The surface this binder covers is a patch of helices and loops on a PIN domain nuclease from a Verrucomicrobiota bacterium, mixing oily and aromatic side chains with polar and charged ones. The binder is a nanobody of 119 residues.

Target sequence: MATTRARRVGMTGLLDTNVALYLLGGRLAARLPTGSYGVSVITEMELLAWPSLTTEEEKKVRQFLGQLVICELTPTIRARAVQLRREQHLKLPDAVVCATAMEFGVELWTNDTTLAKVPGLACRAVNLLA

Starting nanobody: QVQLVESGGGLVQAGGSLRLSCAASGITGPIIDMGWYRQAPGKERELVAGIFTLNGDTYYADSVKGRFTISRDNAKNTVYLQMNSLKPEDTAVYYCAASTLRGSGQEYWGQGTQVTVSS

A model of the two together, with the target as the first chain:
């Protein structure tokens, strides 16, 4: 039994909001490797708060989110995000996303090279259709 | 009918500047991003720059970082590409593109505007 690994075994990687947008829009050059992917609750909120979504568009967004692990903003993630914002000078949403990936022990899928420089964070870039 | 109309292309000497504009009309629903691509003769079309409408984040090809700046009109249906320190290798047809939430994988493209940088 791998109780200490339970949080990690369920997720292959965390997507930042922009990679999630690329997936939703069909802009990636290649499919993501087979696996279970997640997003921060911040990303969920950003997508659902998109101005002027029709009922049908909201259904599409919710179906997309339903295929992902939605990572909540726990007290531990909040504390790490505060530390990251102070030490790495990250905008708060970025700090939360980075803290979430670090807490789950997974790669953050992002094309943001600033986030790739955060100590202790593994990042992976995506290729876009041209 | 969706239309993306580019303007601002032309002939300029190396080191010069141009500003491209793209006006979008007829798009319904959320735009995910708008951006610019270019294609030189005998080469594949490549990304130049783009901007996400949801959060305003911008992205650039390495070859243009620091020289080109993408921006968007507050009305949100016009994007601009300020091209500074132009080089002969920037010579290409520049295309505006937009992606929307409604058409999974569907992109809209303009007709293109020629940019020629002479040495």
């Amino acid at each position: 039994m791998a109780t200490t690994r339970a949080r990690r075994v369920g997720m292959t990687g965390l997507l930042d909001t922009n990679v999630a947008l690329y997936l939703l829009g069909g802009r990636l050059a290649a499919r993501l490797p087979t696996g279970s992917y997640g997003v921060s609750v911040i990303t969920e909120m950003e997508l659902l708060a998109w101005p002027s979504l029709t009922t049908e568009e909201e259904k599409k967004v919710r179906q997309f989110l339903g295929q992902l692990v939605i990572c909540e903003l726990t007290p531990t993630i909040r504390a790490r995000a505060v530390q990251l914002r102070r030490e790495q000078h990250l905008k708060l949403p970025d700090a939360v996303v980075c803290a979430t990936a670090m807490e789950f022990g997974v790669e953050l899928w992002t094309n943001d090279t600033t986030l790739a420089k955060v100590p202790g964070l593994a990042c992976r870039a995506v290729n876009l259709l041209a | 009918q969706v239309q993306l109309v580019e303007s601002g292309g032309g002939l300029v000497q190396a080191g010069g500047s141009l500003r491209l504009s793209c006006a979008a009309s007829g798009i319904t629903g959320p735009i995910i991003d708008m951006g610019w691509y270019r294609q030189a003769p005998g080469k594949e079309r490549e990304l130049v720059a783009g901007i996400f409408t949801l959060n305003g984040d911008t992205y650039y090809a390495d070859s243009v970082k620091g020289r080109f700046t993408i921006s968007r009109d507050n009305a949100k249906n016009t994007v601009y590409l300020q091209m500074n320190s132009l080089k002969p290798e920037d010579t290409a047809v520049y295309y505006c593109a937009a992606s929307t939430l409604r058409g999974s994988g569907q992109e809209y493209w303009g007709q293109g505007t020629q940019v020629t940088v002479s040495s």

Every structure and outcome here is a computed prediction, untested by experiment. Residues are numbered sequentially along each chain, not by an antibody scheme. Replacements are always in the nanobody, and each variant is built from and compared with the reference, the best design so far.

A quick check on Ile31 to His with Leu54 to Lys: predicted gain, loss, or wash?

Result: A large loss. Ile31 in CDR1 only grazes the target's Trp50, but Leu54 in CDR2 nestles against target Leu21, Glu46 and Trp50. The variant cannot be placed reliably. A charge in that largely oily site is a plausible cause, though His31 may contribute.

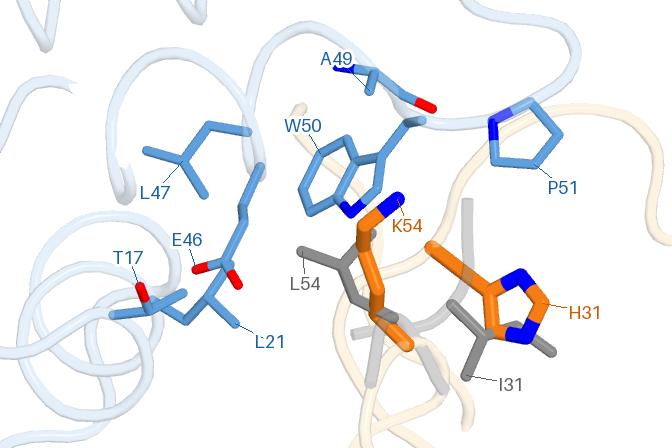
Leu54 to Lys and Ile31 to His near target Leu21, Glu46 and Trp50, with old side chains gray, new ones orange and target residues blue. Only one of the repeated predictions is pictured each time, with dashes for its possible hydrogen bonds; only those that persist from model to model count as bonds in the text.

Do Leu101 to Ile and Glu107 to Phe improve or worsen predicted binding?

Result: They improve it, and this becomes the reference. In CDR3, Ile101 keeps leucine's contacts with target Leu24, Trp50, Glu57 and Lys60. Phe107 gives up a salt bridge to the target's Arg27 but still lies against it, as aromatic rings often do with arginine. Neither replacement can be credited alone.

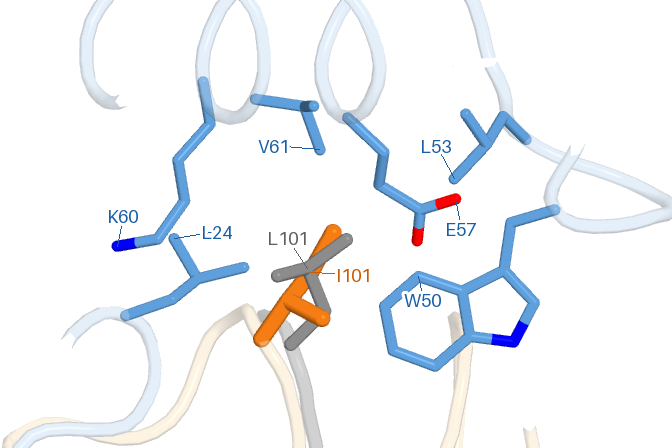
Leu101 to Ile among target Leu24, Trp50, Glu57 and Lys60.

Does the Ser99 to Gln variant gain or lose predicted affinity?

Result: It gains, and Gln99 is carried forward. In the reference, this CDR3 serine simply rests against target Arg27. The longer glutamine hydrogen bonds to both Arg27 and the backbone of target Gly25, and the binder's Tyr59 also gains a bond to Arg27. These seem to outweigh a lost backbone bond between binder Gly105 and target Gly25.

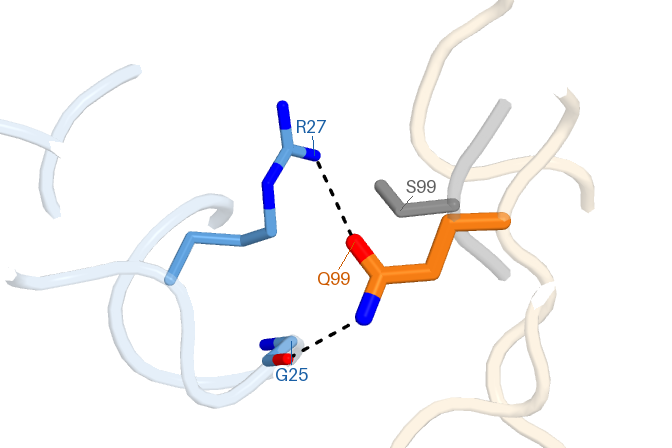
Ser99 to Gln beside target Gly25 and Arg27.

Is the predicted effect of Asp33 to Glu with Phe52 to Leu positive, negative, or null?

Result: Null, so the reference stays. Glu33 in CDR1 keeps the salt bridge to target Arg27, and Leu52 in CDR2 touches target Asn18, Leu21 and Tyr22 as phenylalanine does. Both preserve the local chemistry, although the binder's Gln99 loses its bond to Arg27.

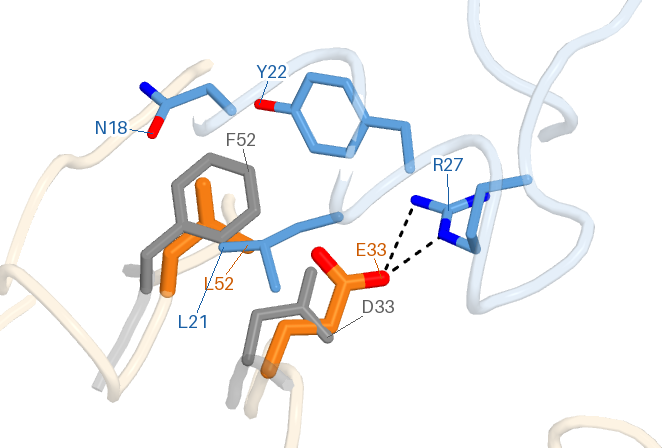
Phe52 to Leu and Asp33 to Glu with target Asn18, Leu21, Tyr22 and Arg27.

Consider Gly103 to Asp with Phe107 to Leu. Do they raise, lower, or preserve predicted binding?

Result: They preserve it, and neither is kept. Gly103 in CDR3 hardly reaches target Lys60, and aspartate finds no lasting partner. Leu107 takes over the contact with target Arg27, suggesting that a ring is optional there.

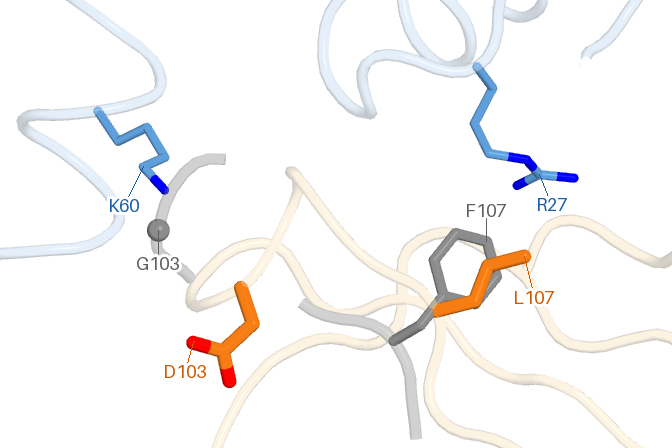
Phe107 to Leu and Gly103 to Asp near target Arg27 and Lys60.

Asp33 to Glu with Ser104 to Leu: gain, loss, or wash in the prediction?

Result: A gain, and both enter the reference. Glu33 again holds the salt bridge to target Arg27. Ser104 in CDR3 only brushes target Gly25, whereas leucine settles against target Leu24, and the backbone of binder Arg102 bonds to target Lys60. The new hydrophobic contact is an appealing explanation, but Leu104 is not tested alone.

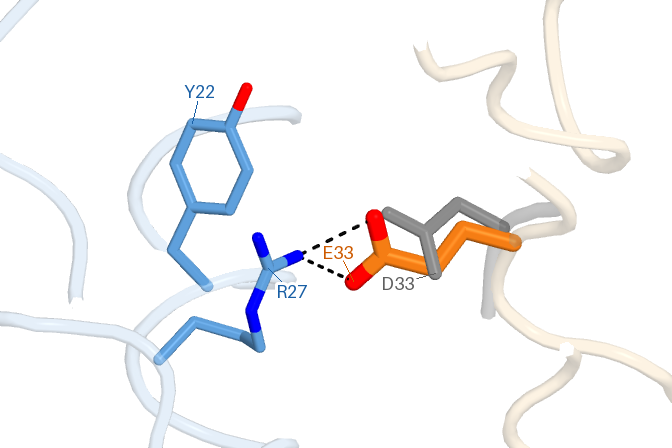
Asp33 to Glu beside target Tyr22 and Arg27.

Is modelled binding improved or worsened by Glu33 to Asn with Asp57 to Asn?

Result: Greatly worsened. The reference has a salt bridge from Glu33 to target Arg27 and a hydrogen bond from Asp57, in CDR2, to target Asn18. With both charges removed, no dependable binding arrangement emerges. Asparagine can hydrogen bond but cannot form a salt bridge, which may be the problem.

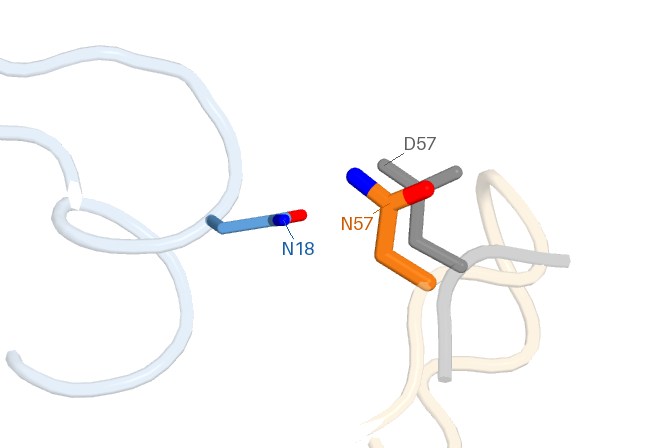
Asp57 to Asn next to target Asn18.

Does a variant with Phe52 to Leu and Thr53 to Glu gain or lose predicted affinity?

Result: It gains, and becomes the reference. Leu52 keeps the contacts with target Asn18, Leu21 and Tyr22, while its CDR2 neighbor at 53 only skims target Trp50 before and after. The contacts do not explain the improvement. Leu52 also appears in an earlier neutral pair, but on a different background, so the credit stays unassigned.

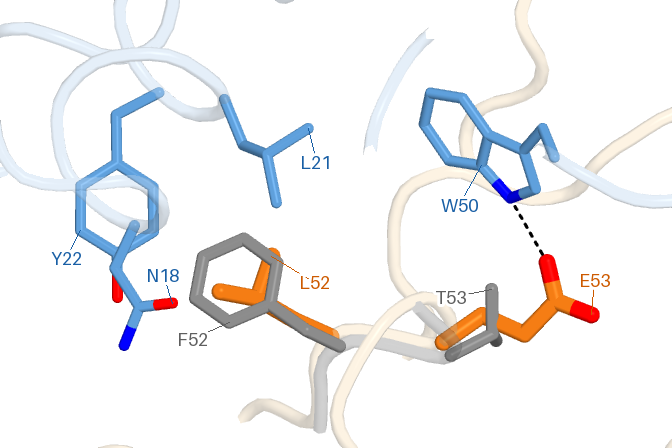
Phe52 to Leu and Thr53 to Glu with target Asn18, Leu21, Tyr22 and Trp50.

Is the computed effect of Leu54 to Asp with Gln99 to Asp positive, negative, or null?

Result: Strongly negative, with no trustworthy model of the complex. Asp54 would put a negative charge beside the target's Glu46 and remove the oily contact with its Leu21 and Trp50. Asp99 is shorter than glutamine and lacks the amide that can donate a hydrogen bond to target Gly25. Either could hurt.

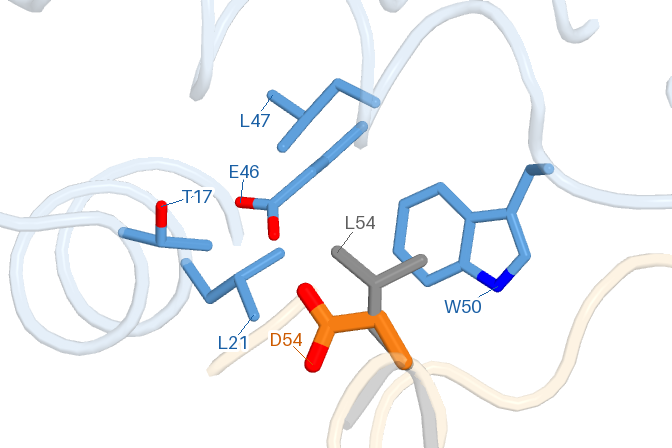
Leu54 to Asp, overlaid on the earlier design's pose, near target Leu21, Glu46 and Trp50.

Consider Glu33 to Tyr with Asn55 to Asp. Is predicted binding raised, lowered, or preserved?

Result: Sharply lowered, and the nanobody's position becomes uncertain. Tyrosine removes the charge that pairs with target Arg27, while Asp55 adds one in CDR2, where asparagine hydrogen bonds to target Asn18. This is another loss without an acid at 33, though again with a second suspect.

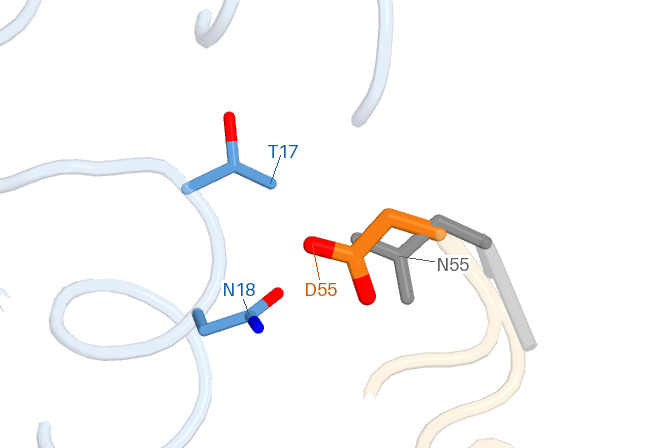
Asn55 to Asp, overlaid on the earlier design's pose, beside target Thr17 and Asn18.

A quick check on Leu104 to Phe: predicted gain, loss, or wash?

Result: A large loss. Leu104 sits against target Leu24 and Lys60 in the reference, but phenylalanine makes only a glancing contact with Leu24. Both side chains are hydrophobic, so the likely issue is shape: a broad, rigid ring seems not to fit where leucine does.

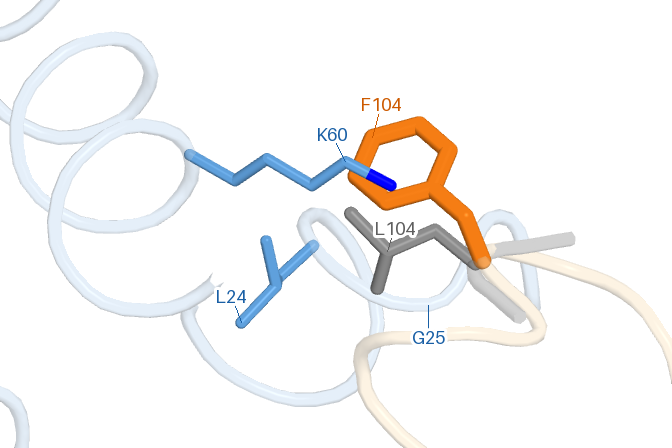
Leu104 to Phe near target Leu24, Gly25 and Lys60.

Does Asp57 to Thr improve or worsen predicted binding?

Result: Neither; it looks neutral, and Asp57 stays. Threonine keeps the hydrogen bond and close contact with target Asn18, although binder Tyr59 loses its bond to target Arg27. Charge at 57 appears dispensable, which points toward position 33 in the earlier double asparagine variant without clearing Asn57.

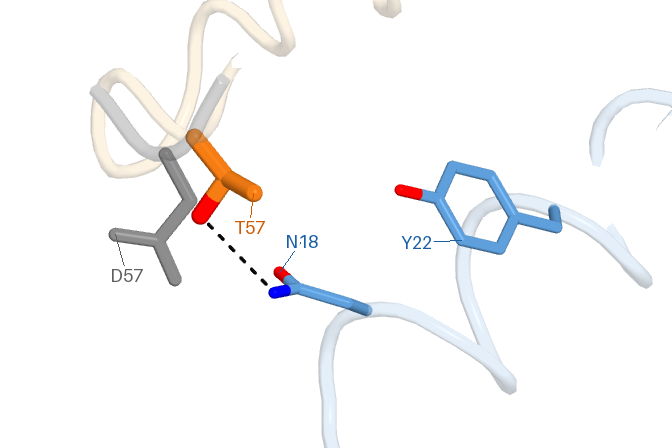
Asp57 to Thr beside target Asn18 and Tyr22.

With Leu54 to Pro and Tyr59 to Ala, does the nanobody gain or lose predicted affinity?

Result: It loses a great deal. Pro54 still touches target Leu21 but no longer Glu46 or Trp50, and may also constrain the loop. Tyr59 in CDR2 lies against target Tyr22 and Leu128 and hydrogen bonds to Arg27; alanine loses that bond and scarcely reaches the other two.

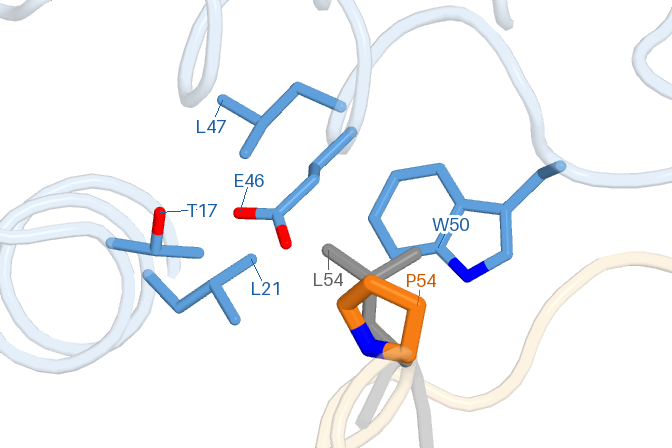
Leu54 to Pro among target Leu21, Glu46 and Trp50.

Is the predicted effect of Pro30 to Tyr with Glu33 to Tyr positive, negative, or null?

Result: Strongly negative. In the reference, Pro30 in CDR1 rests on target Trp50 and Leu53, and Glu33 pairs with target Arg27. Neither tyrosine holds a stable contact, and the nanobody shifts, losing the bond from its framework Tyr37 to Arg27. Added bulk and lost charge could both contribute.

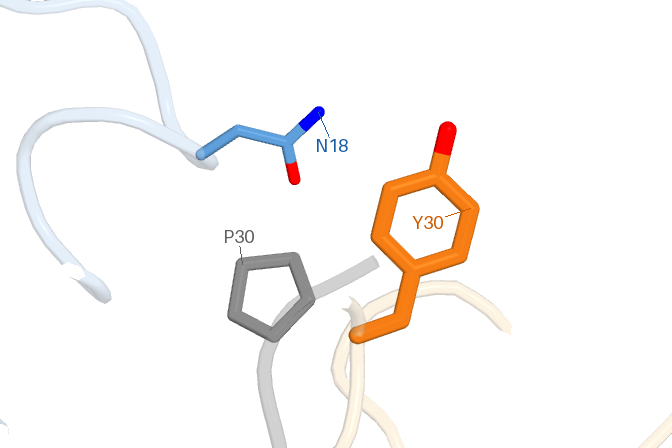
Pro30 to Tyr, with the old binder overlaid on the new pose and target Asn18 drawn.

Consider Tyr59 to Ala alone. Does it raise, lower, or preserve predicted binding?

Result: It lowers it. Alanine again gives up the hydrogen bond to target Arg27 and most of the contact with target Tyr22 and Leu128. The drop is smaller than with Pro54 included, so both replacements in that pair appear to carry a cost.

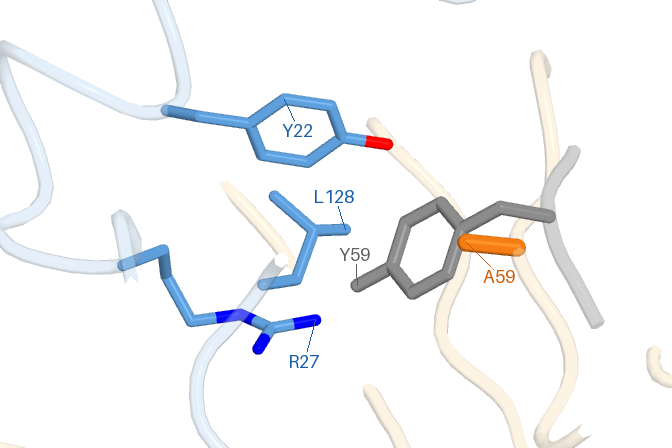
Tyr59 to Ala near target Tyr22, Arg27 and Leu128.

Leu54 to Lys with Ile101 to Phe: predicted gain, loss, or wash?

Result: A large loss, with no convincing placement on the target. Leu54 and Ile101 both touch the target's Trp50 in the reference, and Ile101 also meets its Glu57. Lysine again brings charge to an oily site, and phenylalanine may crowd its neighbors, but the pair cannot show whether Phe101 alone is tolerated.

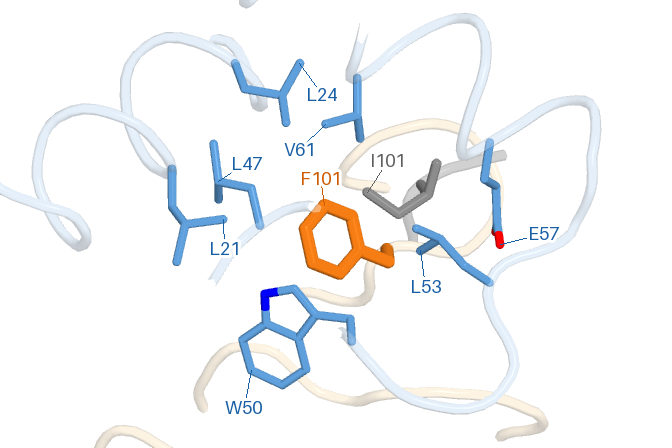
Ile101 to Phe among target Leu24, Trp50, Leu53 and Glu57.

Do Pro30 to Glu and Tyr59 to Thr improve or worsen predicted binding?

Result: They worsen it greatly, leaving the binding geometry unresolved. Glutamate puts a charge where proline meets target Trp50 and Leu53. Threonine is probably too short to span target Tyr22, Leu128 and Arg27 as tyrosine does. Their shares of the loss cannot be separated.

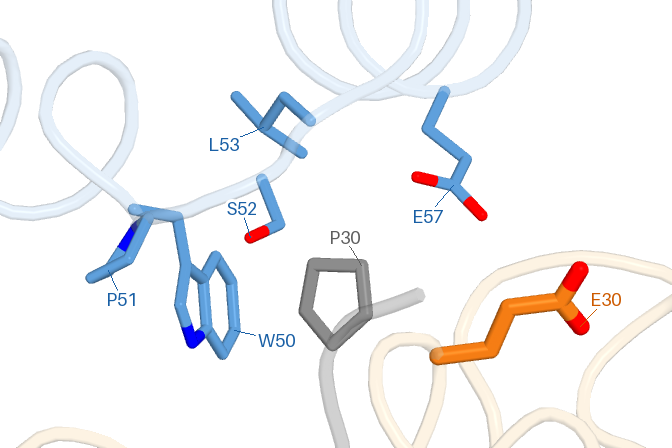
Pro30 to Glu, overlaid on the earlier design's pose, near target Trp50, Leu53 and Glu57.

The best design overall is the reference established by Phe52 to Leu and Thr53 to Glu, which also carries Glu33, Gln99, Ile101, Leu104 and Phe107. It is predicted to bind far better than the starting nanobody, with a confidently modelled interface.

Final nanobody: QVQLVESGGGLVQAGGSLRLSCAASGITGPIIEMGWYRQAPGKERELVAGILELNGDTYYADSVKGRFTISRDNAKNTVYLQMNSLKPEDTAVYYCAAQTIRGLGQFYWGQGTQVTVSS

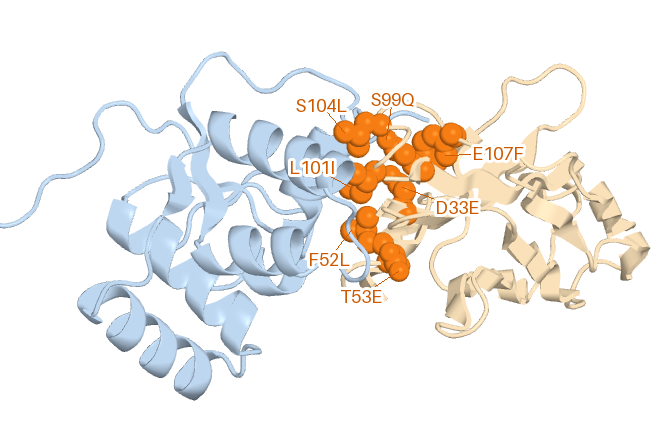
The whole final complex, with the target pale blue, the binder pale orange and side chains that differ from the start as orange spheres.

What does this target want from a binder? Around its Arg27, the predictions favor an acid at binder position 33, hydrogen bonds from Tyr37 and Tyr59, and a nonpolar side chain at 107. Tyr59 also covers target Tyr22 and Leu128, while Gln99 reaches the backbone of target Gly25.

Along the target's Leu21, Leu24 and Trp50, they favor hydrophobic side chains of modest size: on the binder, Pro30, Ile32, Leu54, Leu104, and leucine or isoleucine at 101, with leucine or phenylalanine at 52. The target's Asn18 takes hydrogen bonds from binder Asn55 and from aspartate or threonine at 57.

The clearest things to avoid are phenylalanine at 104 and alanine at 59, each unfavorable alone. The predictions also argue against charge or proline at 54, removing the acid at 33, and replacing Pro30, though that evidence comes from paired replacements.